Reshaping a helical minibinder against a cytochrome b5-like domain

The target is a cytochrome b5-like heme/steroid binding domain protein from Metastrongylidae, possibly one domain of it: MMAREYSLNEIARHCYVHDLWIIFDNKVYDMTAYLDSHPGGKAMLRQAGKDATIAMKLIQMHNIAWRTIEKKLQDHQIGIVER

The starting design is a 94-residue minibinder: SREDQIDFMFWNQLAAAQEMAEVLEEYRRSRREGRRGGRLGRRRAKRLIRRVHDRAVAEYRRDSRARGYDPAIVRLAVRQMRQIRDAVLRAADQ

The binder's first helix lies across a hydrophobic patch formed by target Phe24, Met44, Ala55, Met56, Ile59, Trp66 and Ile69, bordered by Tyr34, Gln47 and the basic Arg46 and Lys50. Its third helix reaches target Leu58 and Ile59. All structures and binding effects here are computed and would need experimental confirmation. Each candidate makes replacements in the incumbent, the best binder so far, and is compared with it.

The first candidate, E3I with L14V, comes out as a neutral change in predicted affinity. Binder Leu14 spans target Phe24, Gln47, Ala55, Met56 and Ile59, whereas the shorter valine keeps just Gln47 and Met56. The new Ile3 only grazes target Lys72. The lost packing carries no evident cost, and the starting design stays.

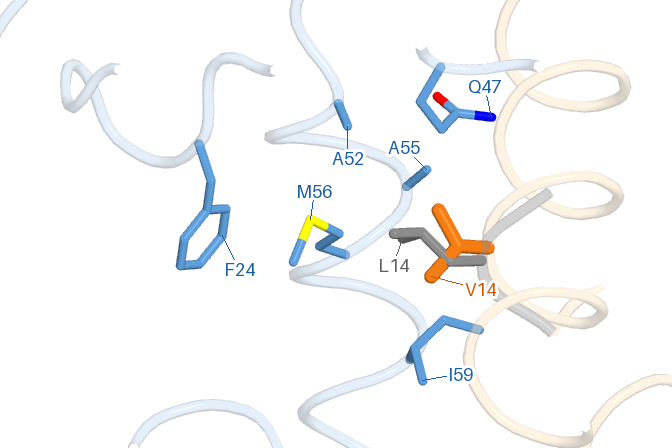
L14V near target Phe24, Gln47, Met56 and Ile59, with the old side chain gray, the new one orange and target residues blue. Only one of the repeated predictions is pictured each time, with dashes for its possible hydrogen bonds; a bond that most other predictions lack is treated as absent in the text.

F10V is predicted to enhance affinity greatly and becomes the incumbent. Phenylalanine lies against target Met56, Trp66 and Ile69; valine keeps the last two and trades Met56 for Ala65. Binder Leu14 now reaches target Trp66, and binder Gln18 reaches target Ala52. The smaller side chain probably lets the whole helix settle more snugly.

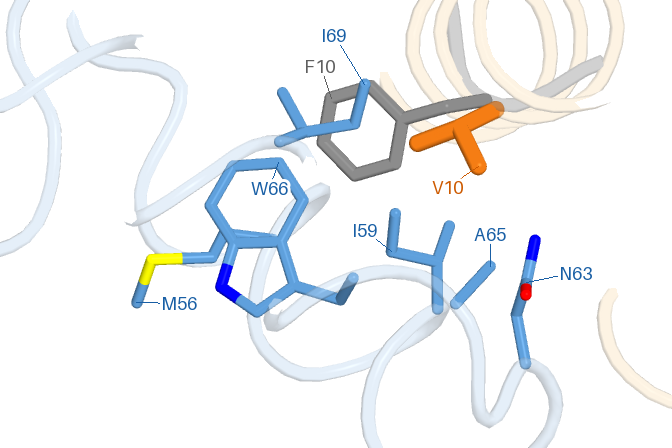
F10V among target Met56, Ala65, Trp66 and Ile69.

For E3H, W11V and Q13E together, the predicted outcome is a large loss of affinity, with no reliable bound arrangement. In the incumbent, Glu3 pairs with target Lys72, Gln13 hydrogen-bonds to target Asn63, and Trp11 fills a pocket lined by target Phe24, Met31, Tyr34 and Met44. Valine could hardly fill that space, making it the likeliest culprit, though it is not tested alone.

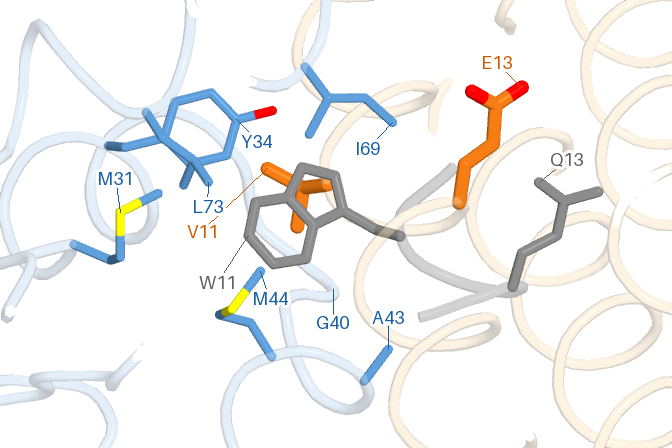
W11V and Q13E, with target Met31, Tyr34, Met44 and Ile69.

The verdict on L14F, Q18M and E22G is a large predicted setback. Phe14 gains target Met44 and Ala52 but leaves Phe24 and Trp66. Met18 cannot make glutamine's hydrogen bond to the backbone of target Asp51, and Gly22, a poor helix former, gives up the salt bridge to target Lys50. Any of these could contribute.

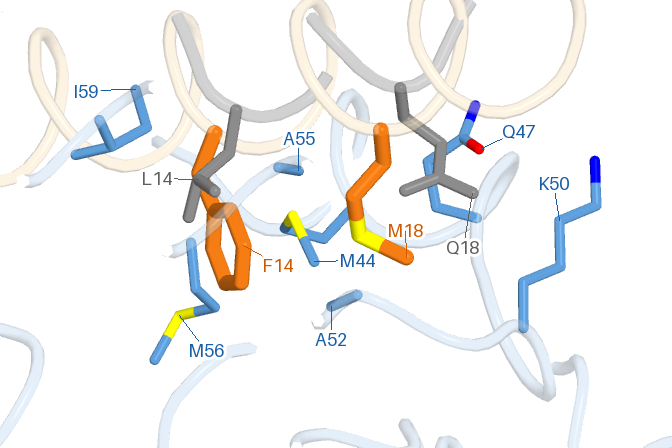
L14F and Q18M near target Met44, Gln47, Ala52 and Met56.

Q13I, compared with the incumbent, is predicted to reduce affinity sharply. It exchanges a hydrogen bond to target Asn63 for packing against Ile59 and Ile64. Meanwhile binder Asp7 and Trp11 lose target Ile69, and binder Val10 loses target Trp66, suggesting that in this setting the new contact unseats its neighbours.

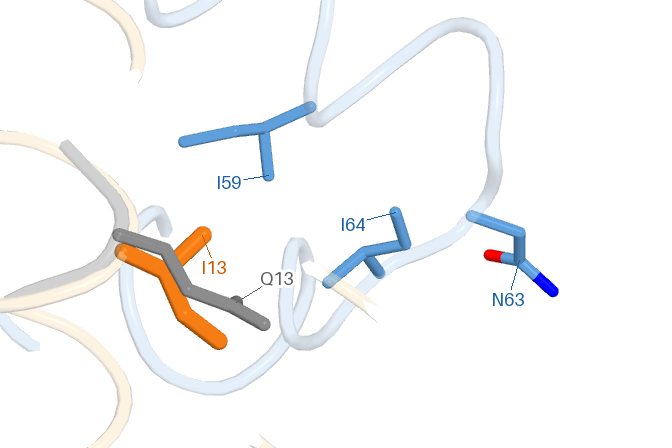
Q13I beside target Ile59, Asn63 and Ile64.

With E22L, the prediction is a loss of affinity. Leucine merely brushes target Lys50, where glutamate forms a salt bridge, and binder Ala15 and Glu19 stop packing against target Arg46. This lone replacement suggests that the basic rim favors an acidic partner.

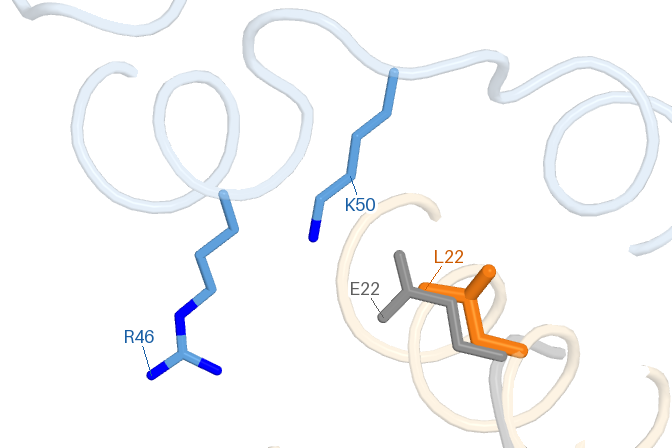
E22L near target Arg46 and Lys50.

D7E with A87T is a predicted improvement and becomes the incumbent. Glu7 retains the hydrogen bond to target Tyr34 and the salt bridge to Lys72, and its longer chain now also packs along that lysine. Where Ala87 scarcely meets the target, threonine rests on Leu58 and Met61 and hydrogen-bonds to His62. Either replacement, or both, may be responsible.

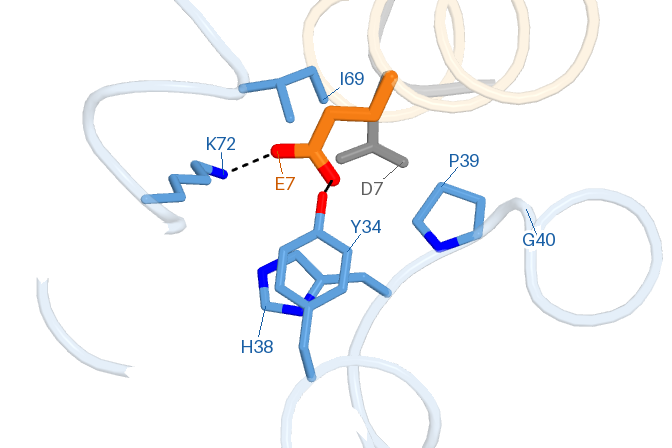
D7E among target Tyr34, His38, Ile69 and Lys72.

V10Y with E22A is predicted to reduce affinity greatly. Tyrosine reaches target Ile59 and Trp66 but leaves Ala65, and binder Trp11 loses target Ile69. Alanine drops the salt bridge to target Lys50. Both changes plausibly hurt, given the earlier results with an aromatic ring at position 10 and without the acid at 22.

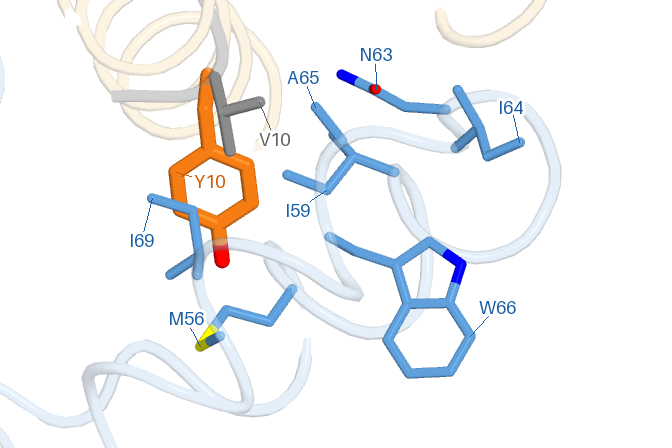
V10Y among target Ile59, Ala65, Trp66 and Ile69.

For Q13I with A21V, the predicted outcome is essentially unchanged affinity, so the incumbent stays. Gln13 now lies against target Ile64 rather than bonding to Asn63, and isoleucine adds Ile59. Val21 makes firmer contact with target Ile54 than alanine does, while binder Ala17 and Val88 lose target Leu58. The gains and losses may cancel.

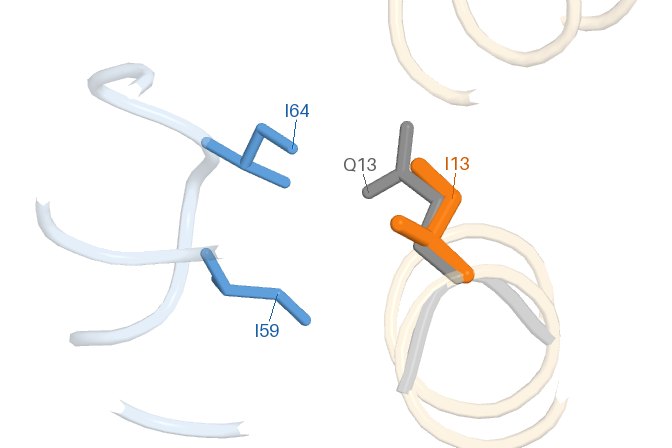
Q13I beside target Ile59 and Ile64.

I6K, E19D and E22P amount to a predicted setback. Lys6 gives up a marginal contact with target Ala65. Asp19 keeps the salt bridge to target Arg46 but not the packing against it. Pro22 removes the pairing with target Lys50 and may also distort the helix, since proline lacks a backbone hydrogen-bond donor.

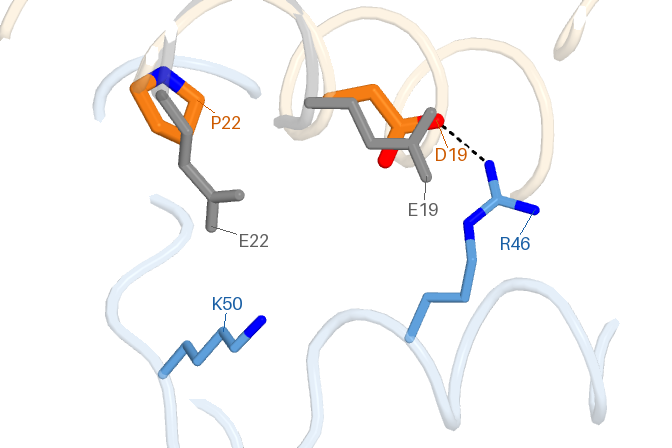
E19D and E22P opposite target Arg46 and Lys50.

Q80H is predicted to preserve affinity and is not carried forward. On the binder's third helix, glutamine's packing against target Ile64 gives way to a histidine hydrogen bond with the backbone of target His62, apparently an even trade.

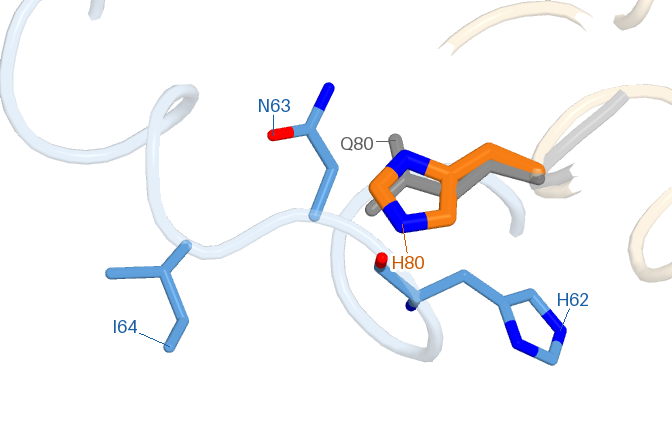
Q80H near target His62, Asn63 and Ile64.

For Q13I alone on the present incumbent, the prediction is no real change in affinity. Isoleucine again adds target Ile59 to Ile64, while binder Leu14 loses target Phe24 and Met56. The earlier penalty is absent, perhaps because this time there is no Asn63 hydrogen bond to give up. The incumbent stands.

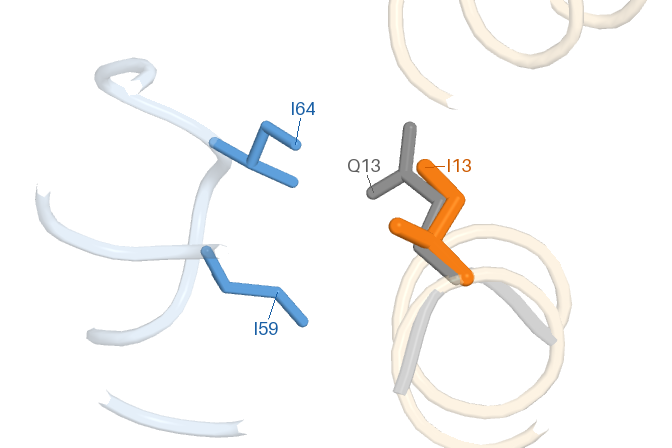
Q13I against target Ile59 and Ile64.

A21V with Q80H is a neutral change in the model and is also set aside. Val21 packs against target Ile54, and His80 here rests on target Ile64 as glutamine does. Binder Ala17 and Val88 again lose target Leu58, possibly offsetting what valine adds.

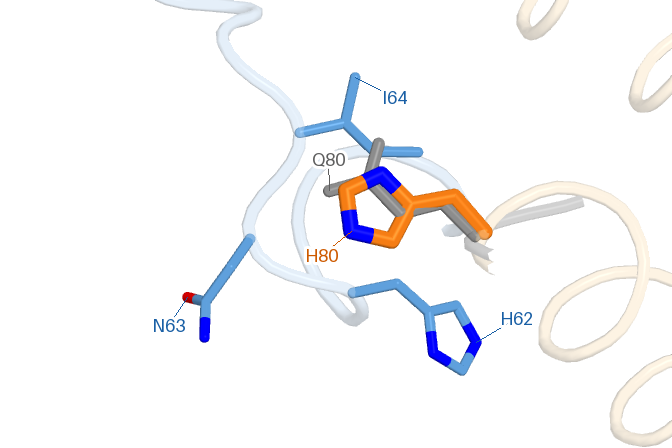
Q80H alongside target His62 and Ile64.

E7I, A15F and T87S are together predicted to reduce affinity severely. Ile7 still packs against target Lys72 but can neither pair with its charge nor hydrogen-bond to Tyr34. Phe15 trades target Arg46 for Met44 and Gln47. Ser87 keeps the bond to target His62 but, lacking threonine's methyl group, loses Leu58 and Met61. The damage cannot be assigned to one replacement.

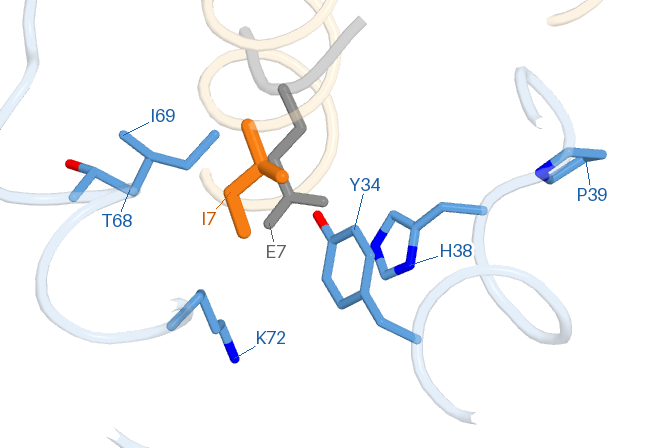
E7I among target Tyr34, His38, Thr68 and Lys72.

For N12S with E59F, the predicted outcome is a loss of affinity. Binder position 12 only skims target Ala43 before and after, and Phe59 loses glutamate's faint contact with target Arg46. These contacts explain little, although removing an acid near that arginine may matter.

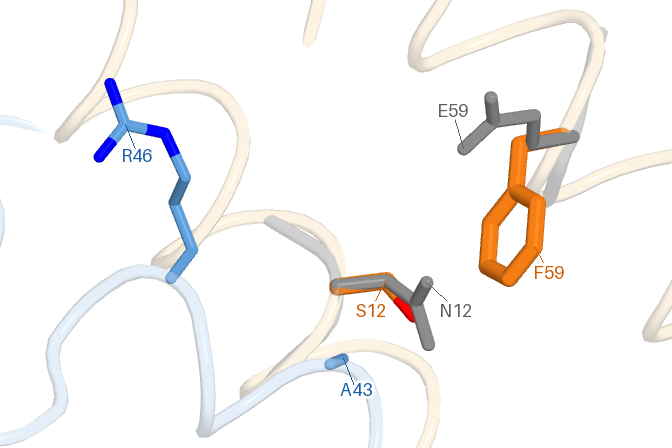
N12S and E59F near target Ala43 and Arg46.

V10Y with T87S is a large predicted setback. Tyrosine again reaches target Ile59 and Trp66, while binder Leu14 loses Trp66. Serine again keeps target His62 but sheds Leu58 and Met61. Tyrosine is never tested alone, but its showing in both candidates fits a site too tight for an aromatic ring.

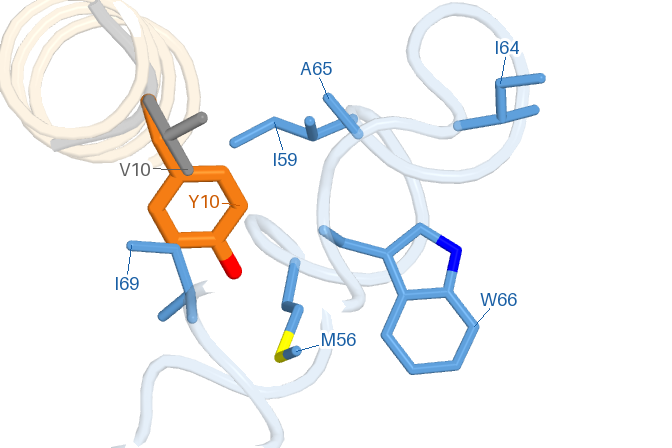
V10Y beside target Ile59, Trp66 and Ile69.

A17I, I84Q and T87N are predicted to weaken binding greatly. Ile17 adds target Ile59 to alanine's contacts with Ala55 and Leu58. However, Gln84 loses isoleucine's hold on target Ile59, His62 and Ile64, and Asn87 makes no lasting contact. Polar amides seem ill suited to this largely hydrophobic patch, though the bulkier Ile17 could also be pushing the third helix away.

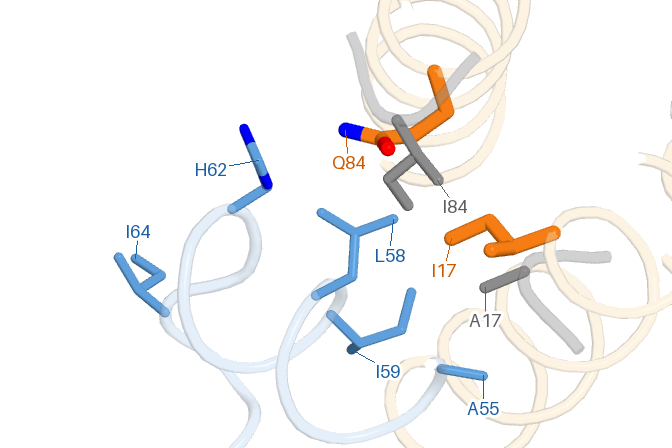
A17I and I84Q near target Ala55, Leu58, Ile59, His62 and Ile64.

For Q13I, Q18N and Q80H together, the predicted outcome is a gain of affinity, and this candidate becomes the incumbent. Ile13 packs against target Ile59 and Ile64, and His80 stays on Ile64. The shorter Asn18 exchanges the hydrogen bond to the backbone of target Asp51 for one to Gln47, and nestles against Ala52 and Ala55. Since Q13I and Q80H are each neutral alone on this background, Q18N is a tempting explanation, but the three may act jointly.

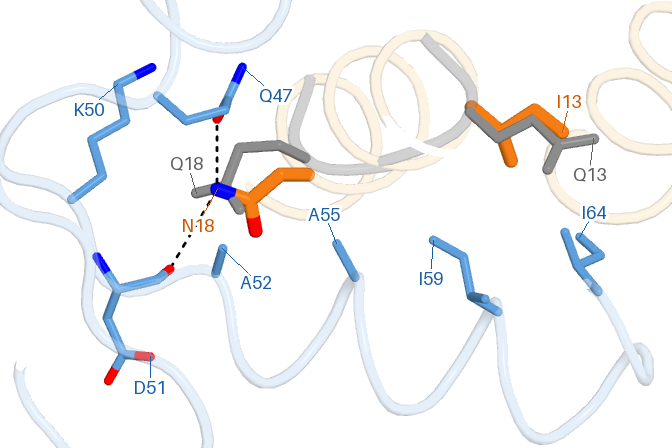
Q18N and Q13I with target Gln47, Ala52, Ala55, Ile59 and Ile64.

That candidate is the overall best, carrying D7E, F10V, Q13I, Q18N, Q80H and A87T. It has a confidently modelled interface and is predicted to bind far better than the start: SREDQIEFMVWNILAAANEMAEVLEEYRRSRREGRRGGRLGRRRAKRLIRRVHDRAVAEYRRDSRARGYDPAIVRLAVRHMRQIRDTVLRAADQ

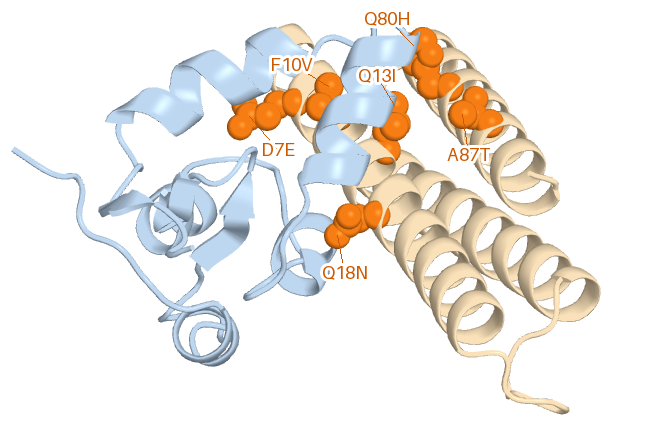
The final complex, with the target pale blue, the binder pale orange and side chains that differ from the start as orange spheres.

The predictions favor a first helix whose hydrophobic side chains are sized to their sites. Binder Trp11 fills the pocket around target Phe24, Tyr34 and Met44, Leu14 covers Ala55, Ile59 and Trp66, and a small valine at position 10 fits against Ala65 and Ile69. Around this core they favor polar partners: Glu7 for target Tyr34 and Lys72, Asn18 for Gln47, and Glu19 and Glu22 for Arg46 and Lys50. On the third helix, binder Ile84 and Thr87 offer packing and a hydrogen bond around target Leu58 and His62. Binder position 80 accepts glutamine or histidine, while isoleucine at 13 depends on its surroundings.

The best-supported things to avoid are an aromatic ring at binder position 10 and loss of the acid at 22. Shrinking Trp11, removing the charge at 7, and putting polar amides at 84 and 87 also look unfavorable, though that evidence comes only from combined replacements.